Student: What kind of surface does the binder cover on this DUF2147 domain-containing protein from Aquabacterium sp.?

Tutor: A patch of strands and neighbouring loops, where aromatic and aliphatic side chains mix with polar and charged ones. All structures and binding effects here are model predictions, not experimental measurements.

Student: The target sequence is: MARILSTFLRRGALALSCLAGAAHAGDLPALAGRWLTANGNLEVDFQPCGDAWCGKVIRELGNQSMSRPGEAMDAADRAPIVGRTLVSDLRPGNCNTADDITYSLPSDCGTWYGTIYNRENGRSYDTTLQVDGEGRLVVRPYVGLPFIGRTLLWTRADDGLAPTAAGKPDTAHTAQAAK

The starting binder, a nanobody, is: QVQLVESGGGLVQAGGSLRLSCAASGNLGDEHYMGWYRQTPGSQRELVATILSRGGTFAGNTNYVDSVKGRFTISGDNAKNTVYLQMSSLKPEDTAVYYCNLIDFVSEILGYDEYWGQGTQVTVSS

Predicted starting complex, target first:
């Protein structure tokens, strides 16, 4: 009886290890979920896509030009935008761990690297994404050298309740999702 | 439409100092990078230093190549749209043509315009 209980507790711990390997619902990246683009034109939802993360347009809210504020966009790409991938191939930067200190210099933990599409000019750009200390999504397309770029700030959508474990709403998270 | 005018190059003995200037003229956006690259014959242009200008103010987001850190300083004069490269403790290895560069992000949609100066020769004799 005692040995069976000890074995069962050991199996329970191993099952927790298997759960860590199989499920990531409670460990979503900060960029997960819904965001409004800097000019308010689009709502973008970040979800897994293959072995990376992608931002897909789920709503079109406006049509302001990105280069001429207050004017309508005359887009080079006139295809419907809803359902399209705006940000693709997002992969995380390196996070320092105690067992990887000598390898992880300098740390860019919390920074994601991918490609962003601009339908107004029909071009794609390398970009970094990071959630800042104020809960904004810092989107930084760059050209050539990583430090030569432009910063855009996206805001979390008001129904940006983090995805919950399947079928279980989390009331504590509802209080956190209040904007 | 933007023009860059470099000055301040020349011949100097090792251990000496020079100050390069780059004046920008024309319509610039509110956010642009200015900087210096250098090139020796048969090599690619190498970044030396960059500085960010935002809202008409040089913001101090500076970057240097490792070989010049502690010897070279990039700075800007907001009123003149001019950047400077103060070069100290010069070495023969610093001999190159120095080019001013400007990347203007405000004139394009997530795109940019890039401008180069004509280059100024810096020669450091041993």
């Amino acid at each position: 009886m005692a040995r069976i209980l000890s074995t069962f507790l050991r199996r329970g711990a191993l099952a927790l290890s298997c759960l860590a390997g199989a499920a990531h619902a409670g460990d979503l990246p900060a960029l997960a979920g819904r965001w409004l683009t800097a000019n308010g034109n689009l709502e973008v939802d970040f979800q897994p896509c293959g072995d990376a993360w992608c931002g897909k347009v789920i709503r079109e809210l406006g049509n302001q030009s990105m280069s001429r504020p207050g004017e309508a966009m005359d887009a080079a790409d006139r295809a419907p935008i809803v359902g399209r991938t705006l940000v693709s191939d997002l992969r995380p930067g390196n996070c320092n761990t105690a067992d990887d200190i000598t390898y992880s210099l300098p740390s860019d933990c919390g920074t994601w690297y991918g490609t962003i599409y601009n339908r107004e000019n029909g071009r794609s750009y390398d970009t970094t994404l990071q959630v800042d200390g104020e809960g904004r999504l810092v989107v930084r397309p760059y050209v050539g050298l990583p430090f030569i770029g432009r910063t855009l700030l996206w805001t979390r959508a008001d129904d940006g309740l983090a995805p919950t474990a399947a079928g279980k709403p989390d009331t504590a998270h509802t209080a956190q999702a209040a904007k | 439409q933007v023009q860059l005018v470099e000055s301040g190059g020349g011949l100097v003995q090792a251990g000496g100092s020079l100050r390069l200037s780059c004046a920008a003229s024309g319509n610039l956006g509110d956010e642009h990078y200015m900087g210096w690259y250098r090139q020796t014959p048969g090599s690619q242009r190498e970044l030396v230093a960059t500085i960010l200008s935002r809202g008409g103010t040089f913001a101090g987001n500076t970057n240097y190549v490792d070989s010049v850190k502690g010897r070279f300083t990039i700075s800007g004069d907001n009123a003149k749209n001019t950047v400077y490269l103060q070069m100290s403790s010069l070495k023969p290895e610093d001999t190159a043509v120095y080019y001013c560069n400007l990347i203007d992000f405000v004139s394009e949609i997530l795109g940019y315009d890039e401008y180069w100066g004509q280059g100024t020769q810096v020669t450091v004799s041993s």

Numbering is sequential along each chain, with no antibody scheme. Each step mutates the binder and is compared with the parent, the best design so far. What does L110Q in CDR3 do?

Tutor: The starting design has no reliable placement on the target, so L110 has no known partners. Predicted affinity is about unchanged. With the polar glutamine the placement is still uncertain, and the parent stays.

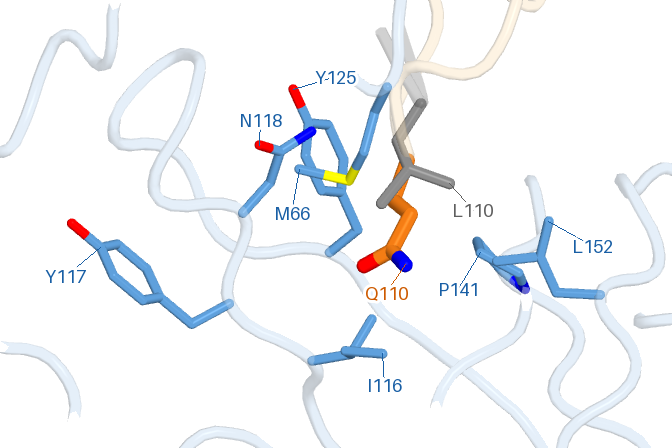
L110Q near target M66, I116 and N118, with the old side chain gray, the new one orange and target residues blue. Here and below, any dashes link polar atoms that lie close in one sampled model; some don't hold up in repeat predictions, and the text doesn't count them.

Student: What about V106I with Y112N, both in CDR3?

Tutor: Neither old residue has contacts we can trust. The pair scores below the parent and is dropped. One side chain grows and the other loses its ring, but without a settled complex neither can be blamed.

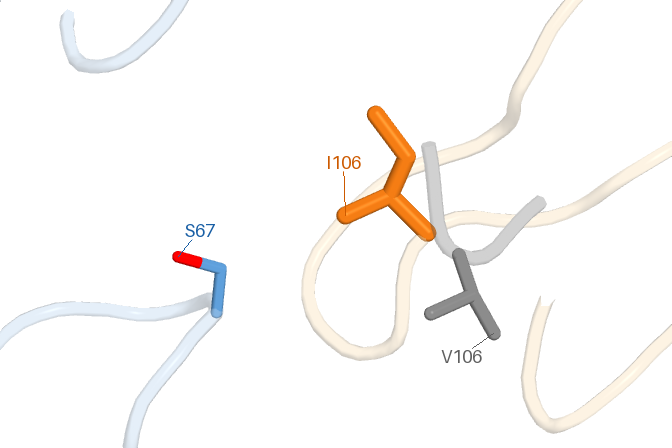
V106I near target S67, with the old binder laid onto the new pose.

Student: And F105G, in the same loop?

Tutor: F105 also lacks assigned partners at this stage. The mutation is predicted to destabilize the complex, which remains ill defined, and is not kept. Glycine removes a ring and loosens the backbone; either might be costly.

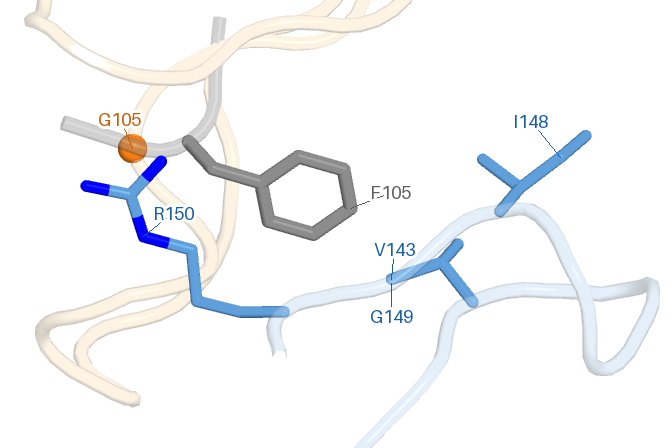
F105G beside target V143, I148, G149 and R150.

Student: How does Y33L in CDR1 fare?

Tutor: What Y33 touches is likewise uncertain. Predicted affinity falls, so tyrosine stays. The variant finds no dependable position, leaving only the guess that leucine substitutes poorly for a flat ring.

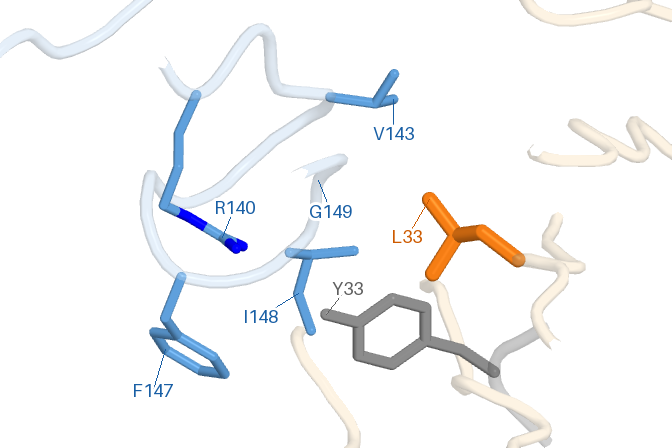
Y33L beside target R140, F147, I148 and G149.

Student: What happens with I109T in CDR3?

Tutor: I109 has no established contacts, and the variant scores level with the parent, which stays. Threonine keeps the branched shape while adding a hydroxyl, but the binder's placement is still unresolved.

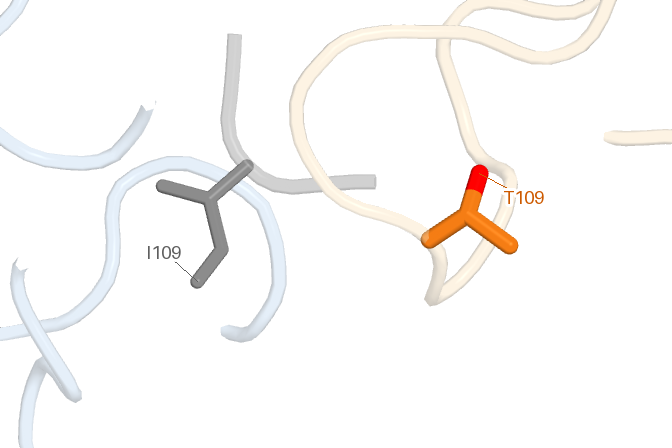
I109T, with the old binder laid onto the new pose and no target residue close enough to draw.

Student: And E31H in CDR1?

Tutor: E31 has no definable partners either. The modelled interface improves, and this becomes the parent. The binder now sits in a credible position, with H31 hydrogen-bonding to the backbone of target G149 and resting against target R150. Histidine can donate a hydrogen bond and offer arginine a flat face, which may explain why it outdoes glutamate despite the latter's complementary charge.

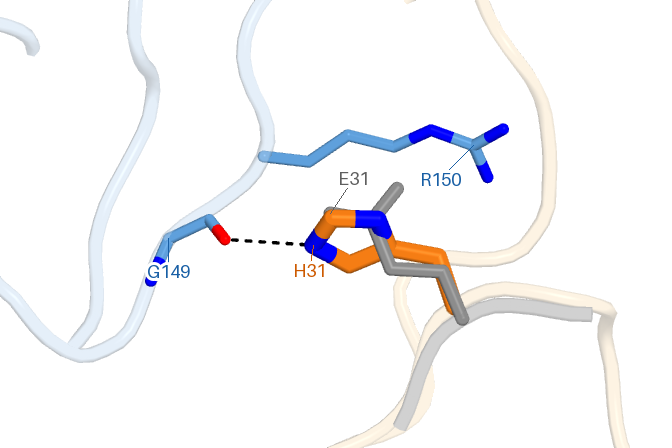
E31H beside target G149 and R150.

Student: What does F105H do in this parent?

Tutor: F105 lies against target Y142, I148, G149 and R150, and its backbone hydrogen-bonds to R150. Predicted affinity falls steeply, so phenylalanine stays. The complex loses its defined arrangement, suggesting that a smaller, polar ring cannot serve this largely hydrophobic spot.

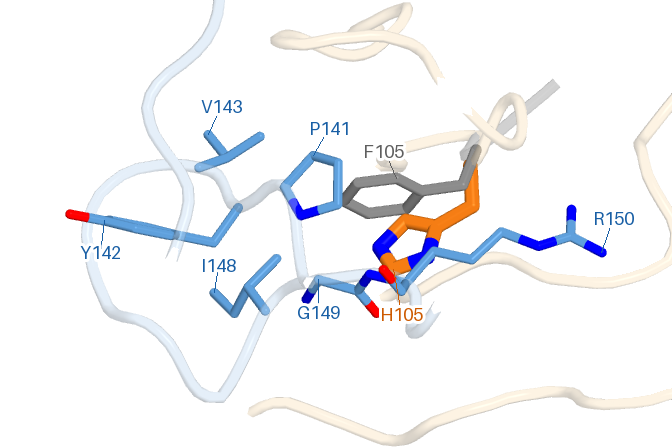
F105H near target Y142, I148 and R150, with the variant laid onto the earlier design's pose.

Student: What about D30Y in CDR1 together with E108V in CDR3?

Tutor: D30 forms a salt bridge with target R150, while E108 only grazes target R150 and L152. The pair scores far below the parent and is discarded. No trustworthy placement survives. Losing the salt bridge is a plausible cause, but both acids go at once, so their effects are entangled.

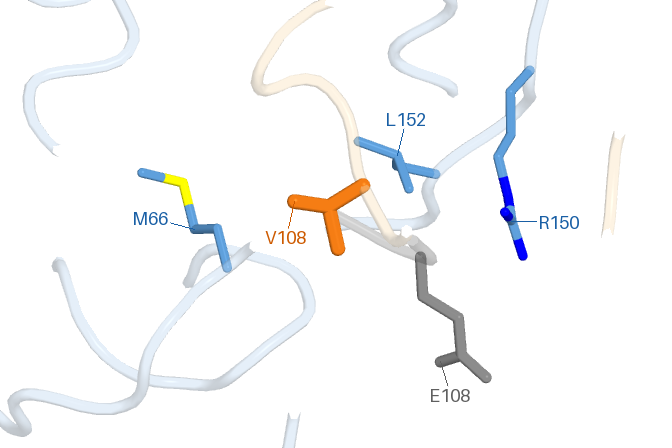
E108V near target M66, R150 and L152, with the variant laid onto the earlier design's pose.

Student: How does L110W fare?

Tutor: L110 nestles against target M66, I116 and L152, with a backbone hydrogen bond to target N118. The modelled interface holds roughly steady, and leucine stays. Tryptophan keeps that bond and touches M66 and N118 but gives up I116 and L152, apparently exchanging one set of contacts for another.

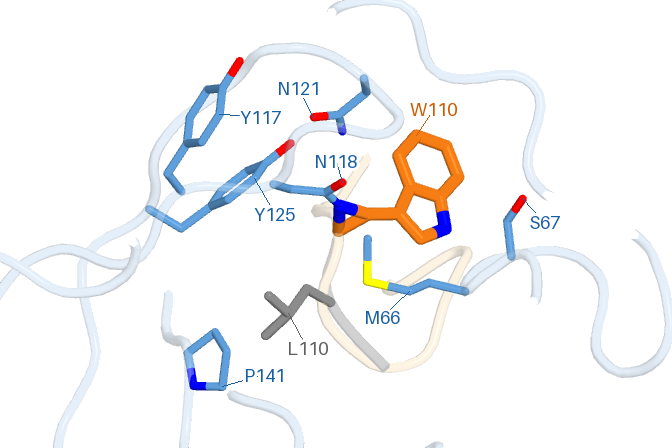
L110W beside target M66, Y117 and N118.

Student: And Y33F combined with I109T?

Tutor: Y33 hydrogen-bonds to target R140 and the backbone of target F147 and G149, and leans on I148 and G149. I109 touches target M66. Together the mutations are predicted to stabilize the complex, and both carry forward. F33 loses the hydrogen bonds but lies against F147, I148 and G149, while T109 still meets M66. Binder N61 also replaces binder L47 against target F147. A plain ring may settle better on this hydrophobic loop, though this step alone cannot divide the credit.

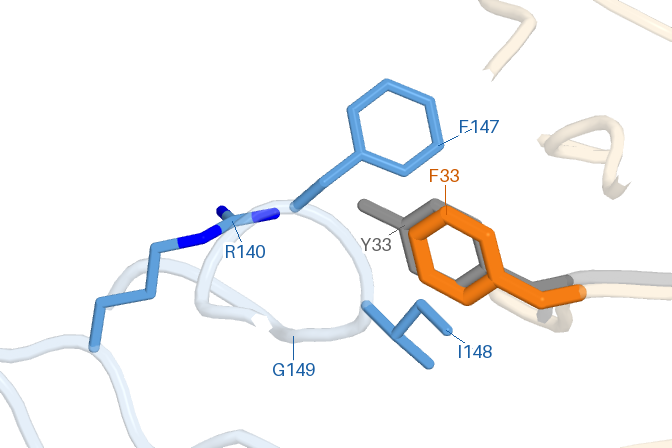
Y33F beside target R140, F147, I148 and G149.

Student: What if T109I restores the isoleucine?

Tutor: T109 rests on target M66. Predicted affinity hardly moves, so threonine stays. Isoleucine contacts target L152 instead. Since the gain survives this reversal, Y33F is probably its main source.

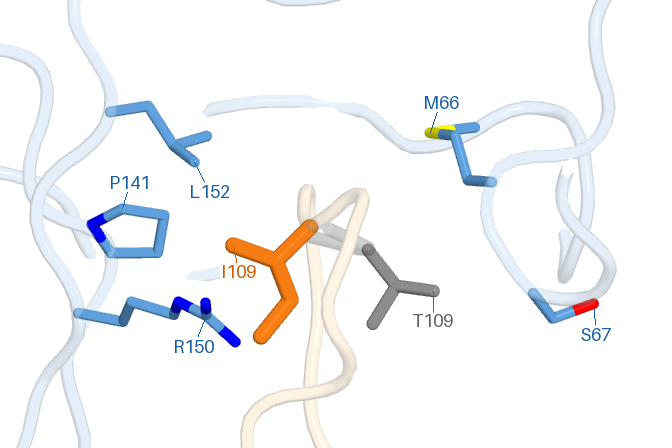
T109I near target M66, S67 and L152.

Student: What does F105L do?

Tutor: F105 still spans target Y142, I148, G149 and R150, with its backbone bond to R150. The modelled interface deteriorates badly, and the mutation is dropped. The binder's position becomes uncertain again. Leucine is hydrophobic and histidine aromatic, yet neither replaces phenylalanine, and glycine loses too. The site seems to need a broad, flat, nonpolar side chain.

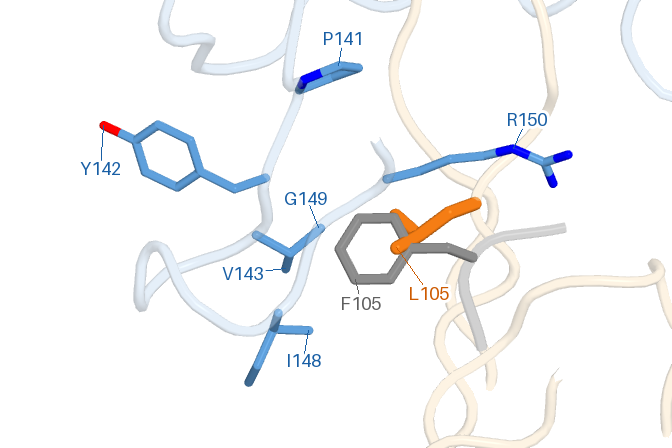
F105L among target Y142, V143, I148 and R150.

Student: And F33I?

Tutor: F33 covers target F147, I148 and G149. Isoleucine is predicted to destabilize the complex severely, so the parent stands. No reliable arrangement remains. As with leucine earlier, a branched aliphatic side chain probably cannot lie along this loop as a ring does.

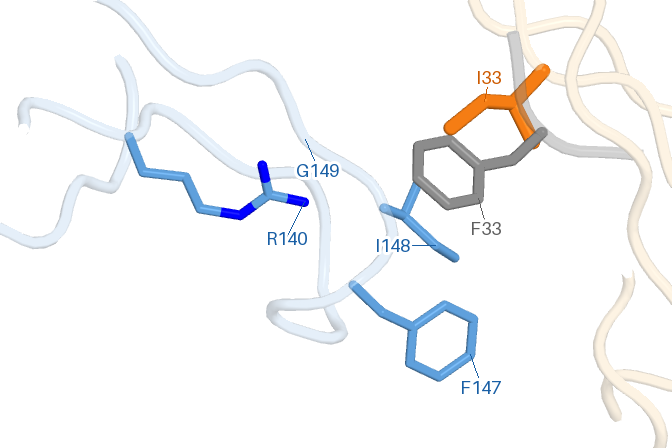
F33I beside target F147, I148 and G149.

Student: What about H31E with G111P in CDR3?

Tutor: H31 bonds to the backbone of target G149 and rests on target R150; G111 just skims target N118 and Y125. The pair scores below the parent and is not kept. E31 makes only glancing contact with G149 and R150, while P111 meets N118. Binder D30 loses its salt bridge and binder F105 leaves target Y142. New contacts, from binder I103 to target I148 and binder S107 to target M66 and R150, evidently do not compensate. The result fits histidine's earlier benefit, although proline may contribute by constraining CDR3.

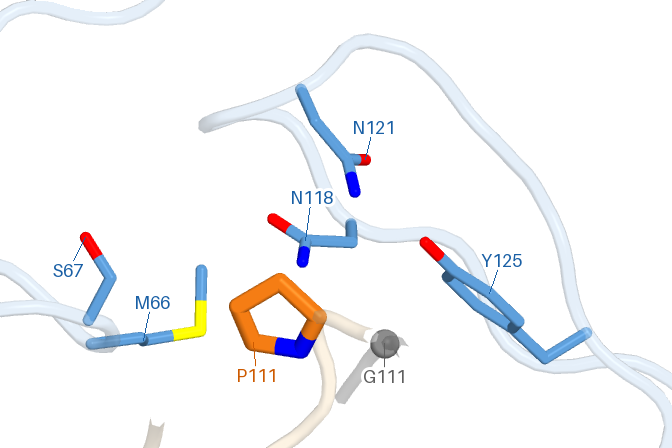
G111P near target N118, N121 and Y125.

Student: How does E108A fare?

Tutor: E108 lightly brushes target M66, P69 and L152. Predicted affinity is essentially the same, so glutamate stays. Alanine is just as peripheral, near target M66, R150 and L152, and binder S107 gains a backbone hydrogen bond to R150. This charge looks dispensable here, which points toward D30Y in the earlier double mutation, though valine could behave differently from alanine.

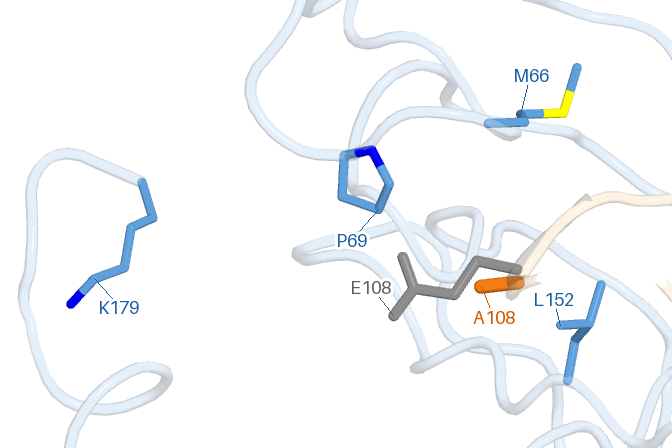
E108A near target M66, P69 and L152.

Student: What does L110W do in the current parent?

Tutor: Here L110 touches target M66 and I116. The modelled interface improves, and tryptophan carries forward. It reaches target T37, M66, L86, I116, Y117, N118, L152 and W154, and hydrogen-bonds to the backbone of Y117. The large ring seems to fill a hydrophobic hollow on the strands. The same mutation was neutral before F33 and T109 arrived, so its value appears to depend on how the rest of the binder sits.

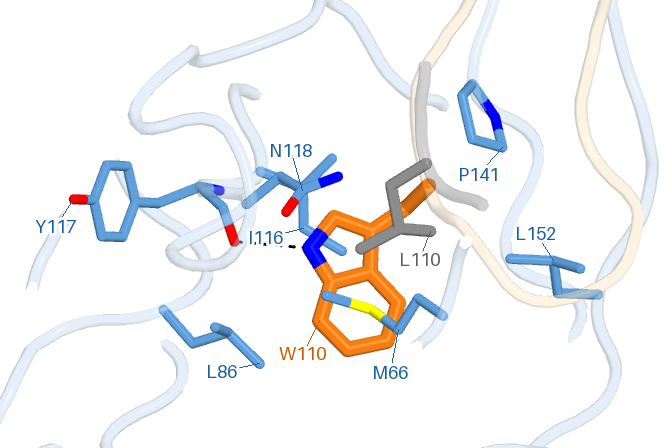
L110W among target M66, L86, I116, Y117 and L152.

Student: And S107N in CDR3?

Tutor: S107 makes only marginal contact with target R150. Predicted affinity rises, giving a new parent. Asparagine hydrogen-bonds to the backbone of target S67, and binder E108 gains a bond to the backbone of target N39, although binder W110 leaves target L152. The longer amide probably reaches a partner that serine cannot, helping to tether CDR3.

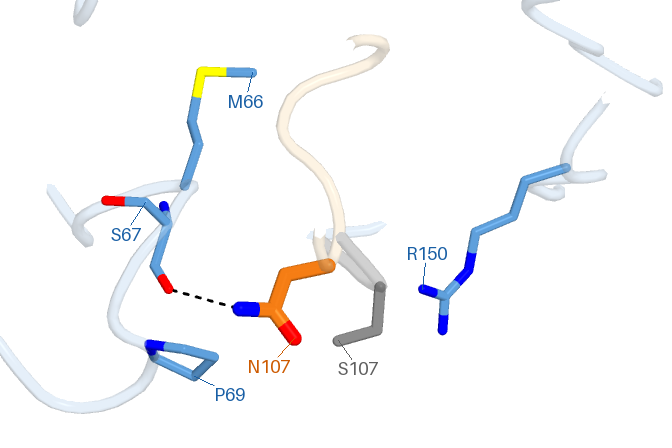
S107N near target M66, S67 and R150.

Student: What about T109I with D113E, both in CDR3?

Tutor: T109 now lies against target M66 and S67, with a backbone hydrogen bond to target N118; D113 has no persistent partner. The pair scores far below the parent and is dropped. I109 keeps only M66, E113 grazes target N121, and binder E108 loses its bond to target N39. Isoleucine was tolerated earlier, so either the loop now fits too closely for it or the longer acid disturbs things. This step cannot tell which.

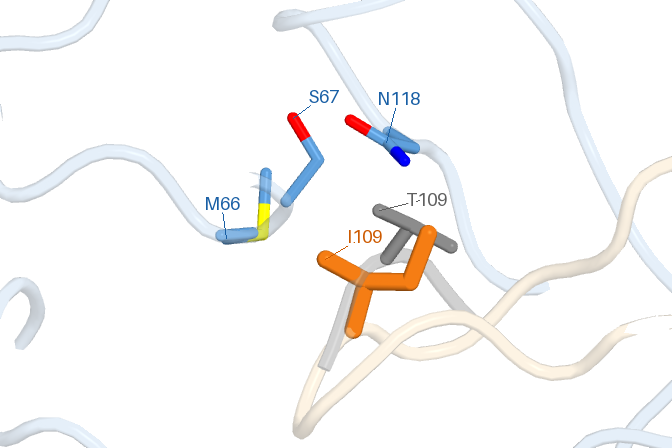
T109I near target M66, S67 and N118.

Student: Which design is best overall?

Tutor: The one carrying E31H, Y33F, S107N, I109T and L110W. It scores far above the start and has a confidently predicted interface: QVQLVESGGGLVQAGGSLRLSCAASGNLGDHHFMGWYRQTPGSQRELVATILSRGGTFAGNTNYVDSVKGRFTISGDNAKNTVYLQMSSLKPEDTAVYYCNLIDFVNETWGYDEYWGQGTQVTVSS

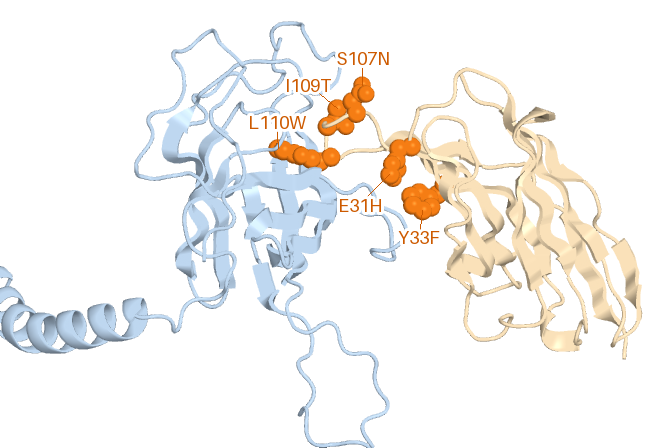
The whole final complex, with the target pale blue, the binder pale orange and side chains that differ from the start as orange spheres.

Student: So what does this target want from a binder?

Tutor: The predictions favor flat rings against the target loop from Y142 to R150: phenylalanine at binder positions 33 and 105, and histidine at 31 to meet the G149 backbone and R150. Binder D30 supplies a salt bridge to R150, though it is never mutated alone.

On the neighbouring surface, they favor tryptophan at binder 110 against target M66, L86 and I116, at least with F33 and T109 present, and asparagine at binder 107 to reach the target S67 backbone. Binder positions 108 and 109 look tolerant in earlier parents, but end up in hydrogen bonds that may be worth preserving.

They disfavor leucine or isoleucine at binder 33, and glycine, histidine or leucine at binder 105. The pairs V106I with Y112N, D30Y with E108V, H31E with G111P, and T109I with D113E also lower predicted affinity. Above all, they favor nonpolar rings shaped to the target's surface, with polar groups placed where they can reach its backbone.